Client: How does a minibinder grip a mostly helical surface where greasy side chains lie among charged ones? The target is an RNA polymerase sigma-70 region 4 domain-containing protein from Nitrospirota.

Target sequence: MAEKWYDDLPDDAFLTETDKAYEKAVSTIRDGLNKGLDFDSACAAIEAKNEEMRRHIIDDMLKVLIAEEHFTKNVTLAELAEKLKVSADRLESAKAEMLEDVKNSSIKAFYKSLKPGNA

Starting binder: SLSPELEAAFQEAFDDYLRGRISEEDALEALRRLLEVGGDDQLDDAMSYVLKKLFQALASGSDDAEEIIAAAQRFLPSLVEVFQEVERERAQ

Modelled complex:
């Protein structure tokens, strides 16, 4: 849902810099998780321009993991919480936020006029 | 119980909608029946199923995936509208 997250941010120049920081942070977290680190430990190594940006990247990474494991692979949030060593409440909150994000983003994407009715 | 059966019925209807076998309106009717019996949990379950199909299609990257993605994205505003409609009827 790339377009939703930057609808509340400044112009495209800021987005490009955010995209670079985001991609580097995601790579760092994935490397840590692949080595067996828990989620918070994997996140400790990321670099962000400020604390607000750090929190945003970490929160987005939880949403990415929910999409990849929970939605795509049918891993339950309880199983994912045990795997990442985070609380189930934290994952439930992130999922709830994803549902709101997707709802708002889907409304905007629809009005951006993808080709209607091909199916 | 009635709710698990209605959830399965919605999931089958949504799958058929994604395959182009039934209309959006028919899938939304299955959704309405589920939401009339349930509450916020049933909305979350229905949205989660739609997202599951959307994310699976995004991960596949095939040409078929593009059509599935578009259909799922189109369905989400209508899903929200049906839920709001059901909630208004309950508040009366």
């Amino acid at each position: 849902m790339a377009e939703k997250w930057y609808d509340d941010l400044p112009d495209d120049a800021f987005l490009t810099e955010t995209d670079k920081a985001y991609e580097k942070a995601v790579s760092t977290i994935r490397d840590g998780l692949n080595k067996g680190l828990d989620f918070d430990s994997a996140c400790a190594a990321i670099e962000a321009k400020n604390e607000e940006m750090r929190r945003h990247i970490i929160d987005d990474m939880l949403k990415v993991l929910i999409a990849e494991e929970h939605f795509t692979k049918n891993v339950t949030l309880a199983e994912l919480a045990e795997k990442l060593k985070v609380s189930a409440d934290r994952l439930e909150s992130a999922k709830a936020e994803m549902l709101e994000d997707v709802k708002n983003s889907s409304i905007k994407a629809f009005y951006k006029s993808l080709k209607p009715g091909n199916a | 119980s009635l709710s698990p059966e209605l959830e399965a019925a919605f999931q089958e209807a949504f799958d058929d909608y994604l395959r182009g076998r039934i209309s959006e309106e028919d899938a939304l009717e299955a959704l309405r029946r589920l939401l009339e019996v349930g509450g916020d949990d049933q909305l979350d379950d229905a949205m989660s199923y739609v997202l599951k199909k959307l994310f699976q299609a995004l991960a596949s990257g095939s040409d078929d995936a593009e059509e599935i993605i578009a259909a799922a994205q189109r369905f989400l505003p209508s899903l929200v509208e049906v839920f709001q409609e059901v909630e208004r009827e309950r508040a009366q």

Consultant: It must cover nonpolar surface without stranding polar groups away from water or a partner. All structures and binding changes here are computed, and none is confirmed by measurement.

Client: What does K52L do, in the binder's third helix?

Consultant: Predicted affinity falls sharply. Lys52 lies against the target's Phe71 and hydrogen-bonds to its Asn74. Leucine offers hydrocarbon but no polar tip, which may be the problem, though the mutant has no reliable modelled placement to inspect.

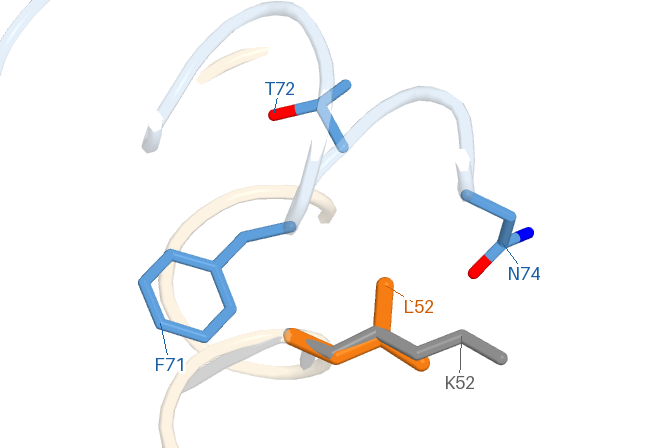
K52L beside target Phe71, Thr72 and Asn74, with the old side chain gray, the new one orange and target residues blue. Each close-up shows one of several predicted models, with close polar atoms joined by dashes; a bond that most other predictions lack is treated as absent in the text.

Client: And Q56F, one turn along?

Consultant: It is computed to be strongly unfavorable. Gln56 rests on the target's Thr72 and hydrogen-bonds to its backbone. A phenyl ring cannot make that bond and needs more room; either could matter, but how the mutant docks is uncertain.

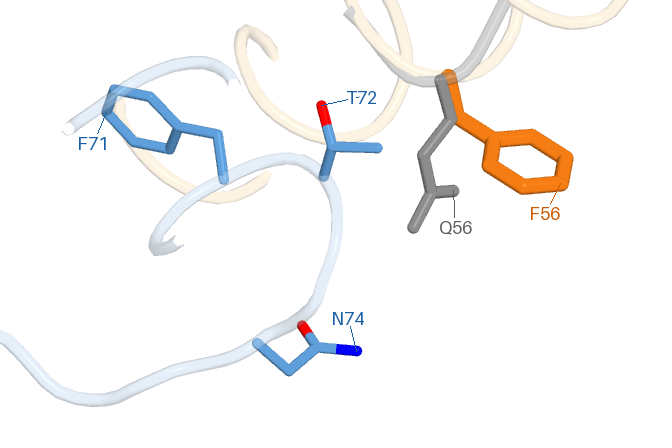
Q56F with target Phe71, Thr72 and Asn74.

Client: What about P77A, in the fourth helix?

Consultant: Computed binding goes down. Pro77 sits against the target's Ile107, whereas the smaller alanine finds no lasting partner. The hydrogen bonds from binder Lys52 and Gln56 also disappear, suggesting that the effect spreads across the interface.

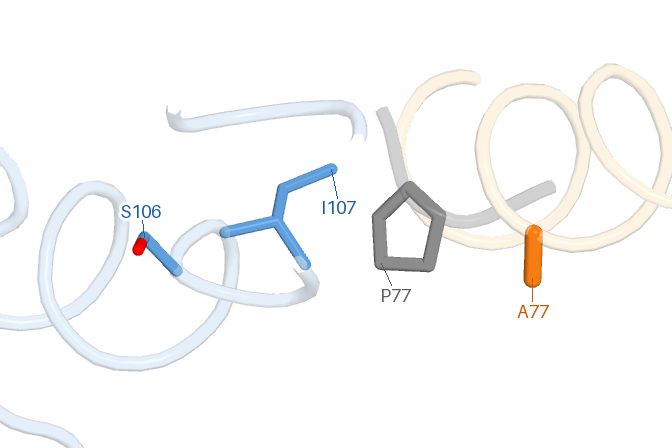
P77A with target Ser106 and Ile107.

Client: How does Q56Y fare?

Consultant: It scores below the starting design, with no dependable bound arrangement. Tyrosine can donate a hydrogen bond, but its hydroxyl sits beyond a rigid ring, probably a poor stand-in for glutamine's flexible reach to target Thr72.

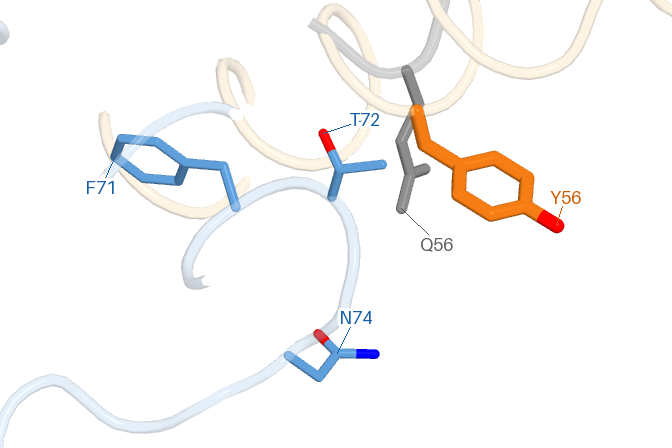
Q56Y with target Phe71, Thr72 and Asn74.

Client: And P77I?

Consultant: Predicted affinity rises, making this the best design so far. Ile77 trades proline's contact with target Ile107 for contacts with Ala109 and Phe110. A larger, branched hydrocarbon plausibly suits that methyl group and aromatic ring. The substitution is carried forward.

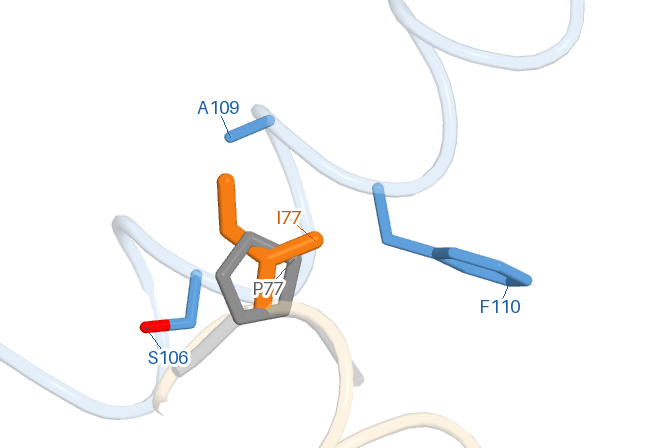
P77I with target Ser106, Ala109 and Phe110.

Client: On that background, what does E81R do?

Consultant: It is expected to hurt. Glu81, in the fourth helix, leans on the target's Phe110, while arginine makes no persistent target contact. Binder Gln56 also loses its hydrogen bond. The extra length and reversed charge apparently find nothing useful here.

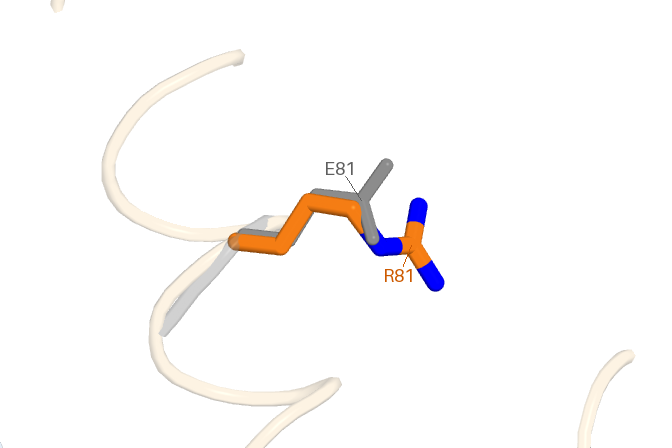
E81R, with no target residue near enough to be drawn.

Client: What about its neighbor, with V80W?

Consultant: Computed binding drops steeply. Val80 fits against target Ser106 and Ile107; tryptophan meets Lys103 instead. Elsewhere, binder Phe55 gains target Met98 while binder Met47 loses target Val102. The indole is probably too bulky for valine's place.

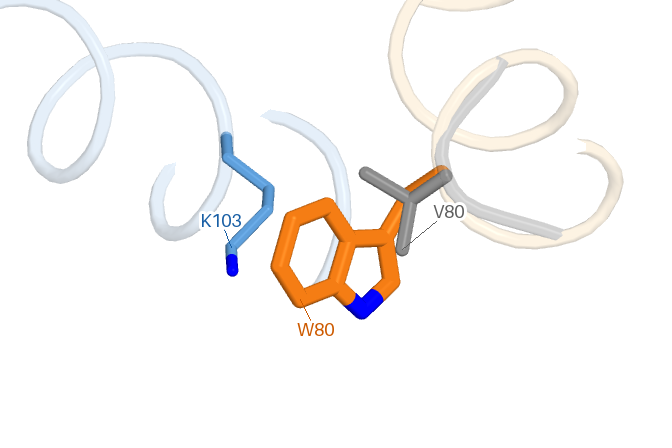
V80W with target Lys103.

Client: How does I77V compare?

Consultant: This mutant scores below the best design so far. One carbon shorter, valine contacts target Ser106 in place of Ala109 and Phe110, and binder Lys52 comes off target Phe71. Together with alanine and proline, it suggests that reach matters here as well as nonpolar character.

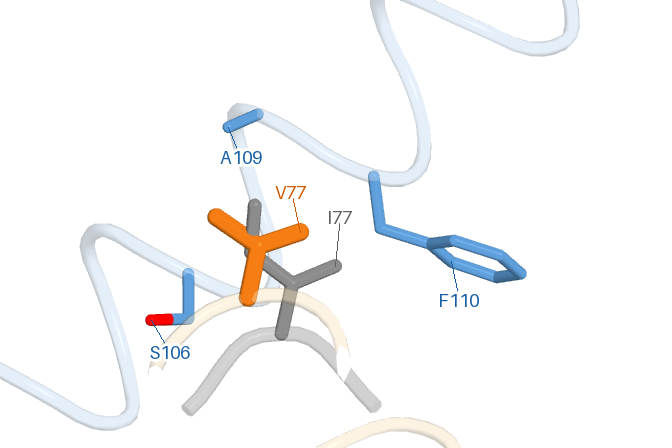
I77V with target Ser106, Ala109 and Phe110.

Client: And V80N?

Consultant: Predicted affinity falls. Asparagine only grazes the target's Lys103, giving up valine's contacts with Ser106 and Ile107. An amide is costly to take out of water, so this result and the tryptophan one point toward a compact, nonpolar side chain.

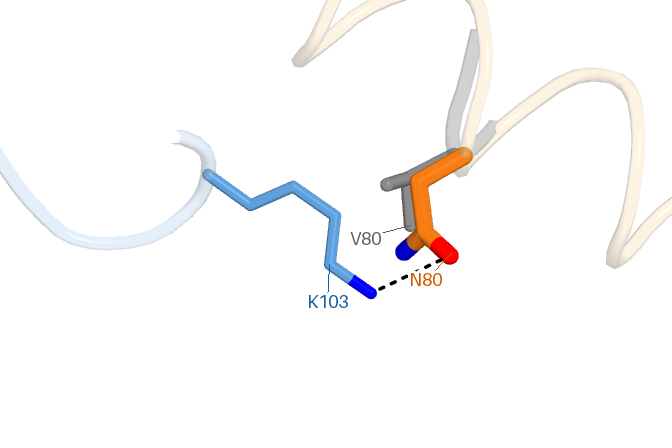
V80N with target Lys103.

Client: Back in the third helix, what comes of S48D?

Consultant: It is computed to be unfavorable. In the best design so far, Ser48 just brushes target Phe71, Lys95 and Leu99. Aspartate presses on Phe71 and forms a salt bridge with Lys95, but the binder shifts. Its Phe55 gains target Met98, while its Asp44 and Met47 lose target Leu99 and Val102, respectively. The lost packing may outweigh the new charge pair.

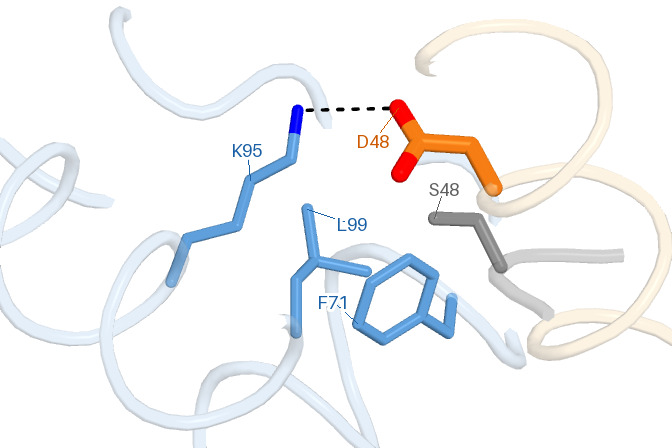
S48D with target Phe71, Lys95 and Leu99.

Client: What about F55M, in the same helix?

Consultant: It is expected to hurt badly. Phe55 nestles against the target's Ala67 and Phe71, and with methionine no convincing complex emerges. Both are hydrophobic, so the ring's flat, rigid shape seems to be what counts.

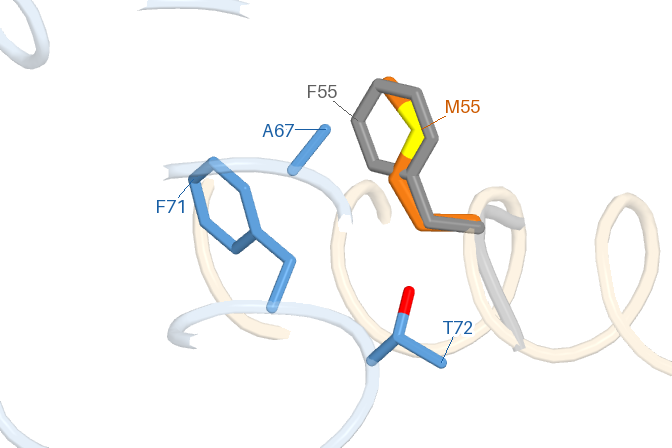
F55M with target Ala67, Phe71 and Thr72.

Client: And L58R, farther along that helix?

Consultant: Computed binding goes up. Leu58 has no regular target partner, but arginine reaches the target's Ala2 and Asp8, forming a salt bridge with the latter. A long, positive side chain seems well matched to this acidic loop, even though binder Gln56 loses its hydrogen bond to the backbone of target Thr72. L58R joins P77I in the best design so far.

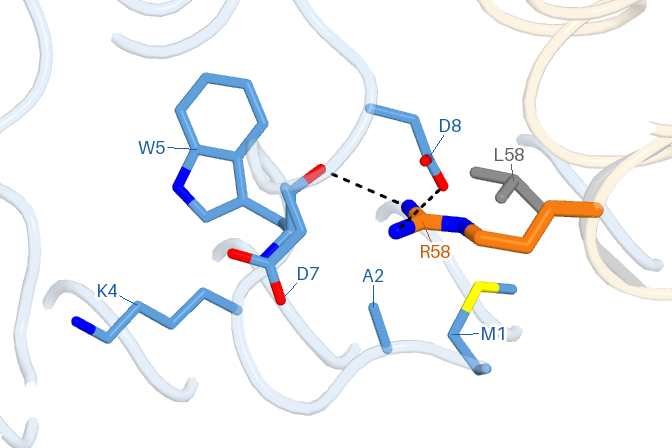
L58R with target Met1, Ala2, Lys4, Trp5, Asp7 and Asp8.

Client: What does S48R do?

Consultant: Predicted affinity falls a long way. Serine's light contacts with target Phe71, Lys95 and Leu99 give way to a complex too uncertain to interpret. Crowding or repulsion from Lys95 could contribute. Since aspartate also scores lower, a small, neutral residue may simply fit best.

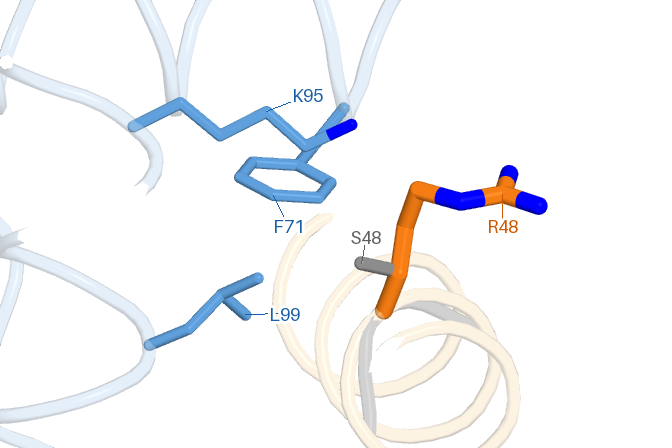
S48R with target Phe71, Lys95 and Leu99.

Client: How about I69N, in the fourth helix?

Consultant: Computed binding is about level. Ile69 only skims the target's Asp8, and asparagine keeps no stable contact, so little appears to be at stake. Isoleucine stays.

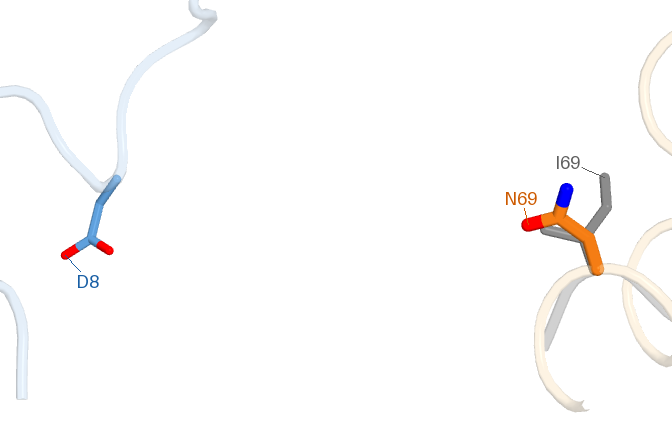
I69N with target Asp8.

Client: And Q84L, in that same helix?

Consultant: It is computed to be favorable and is kept. Gln84 makes glancing contact with target Ile107, Phe110 and Tyr111, whereas leucine settles against Phe110 and Tyr111. Those rings probably welcome hydrocarbon more than an amide. Meanwhile, binder Leu43 gains target Lys103, and binder Met47 loses target Val102.

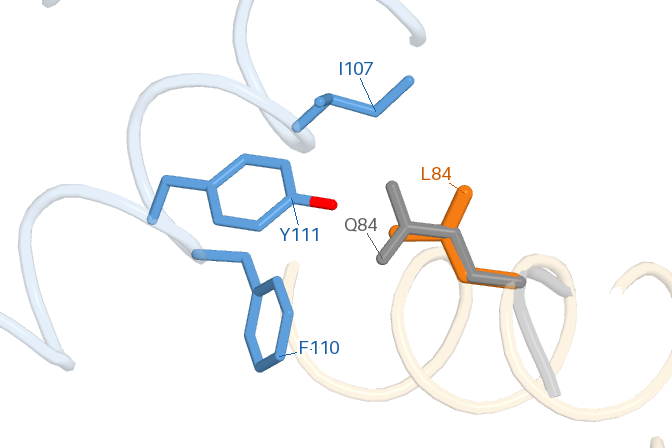
Q84L with target Ile107, Phe110 and Tyr111.

Client: What happens with E81L?

Consultant: The mutant scores below the best design so far. Leucine contacts target Phe110, as glutamate does, but binder Leu84 loses that ring and binder Leu43 loses target Lys103. Binder Met47, Ile77 and Val80 gain target Val102, Ser106 and Lys103, respectively. Leu81 may compete with Leu84, though these mixed changes do not clearly explain the result.

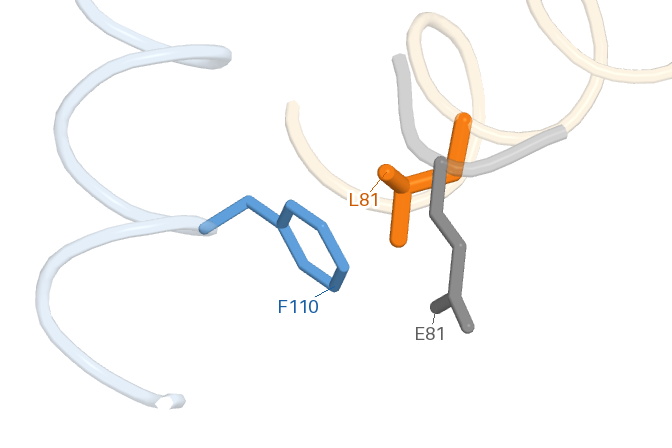
E81L with target Phe110.

Client: Which design comes out best overall?

Consultant: P77I+L58R+Q84L, which scores far above the start and has a confidently predicted interface.

Final binder: SLSPELEAAFQEAFDDYLRGRISEEDALEALRRLLEVGGDDQLDDAMSYVLKKLFQARASGSDDAEEIIAAAQRFLISLVEVFLEVERERAQ

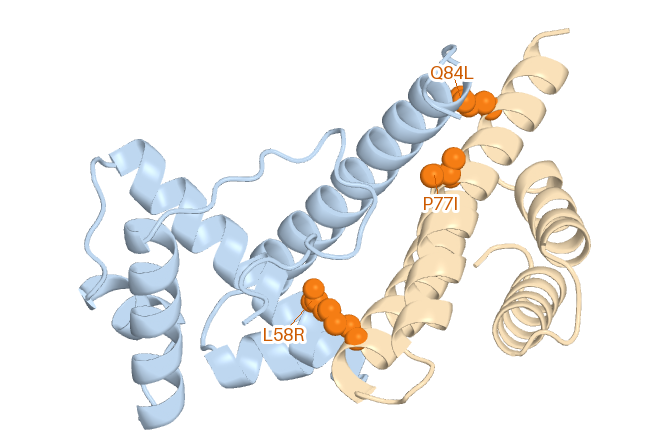
The whole final complex, with the target pale blue, the binder pale orange and the side chains of P77I+L58R+Q84L as orange spheres.

Client: So what does this target want from a binder?

Consultant: The predictions favor two helices presenting nonpolar side chains, with polar partners alongside. On the binder's third helix, Met47, Leu51 and an aromatic Phe55 cover the target surface around Phe71, Leu99 and Val102. Lysine at binder position 52 and glutamine at 56 suit target Asn74 and Thr72, while arginine at 58 pairs with target Asp8. On the fourth helix, isoleucine at 77, compact valine at 80 and leucine at 84 fit the target stretch from Ser106 to Tyr111, with glutamate retained at binder position 81.

They disfavor leucine at binder position 52, aromatic rings at 56, methionine at 55, charge or bulk at 48, shorter side chains at 77, bulky or polar ones at 80, and arginine or leucine at 81. A new salt bridge or hydrophobic contact is best judged together with the packing it displaces.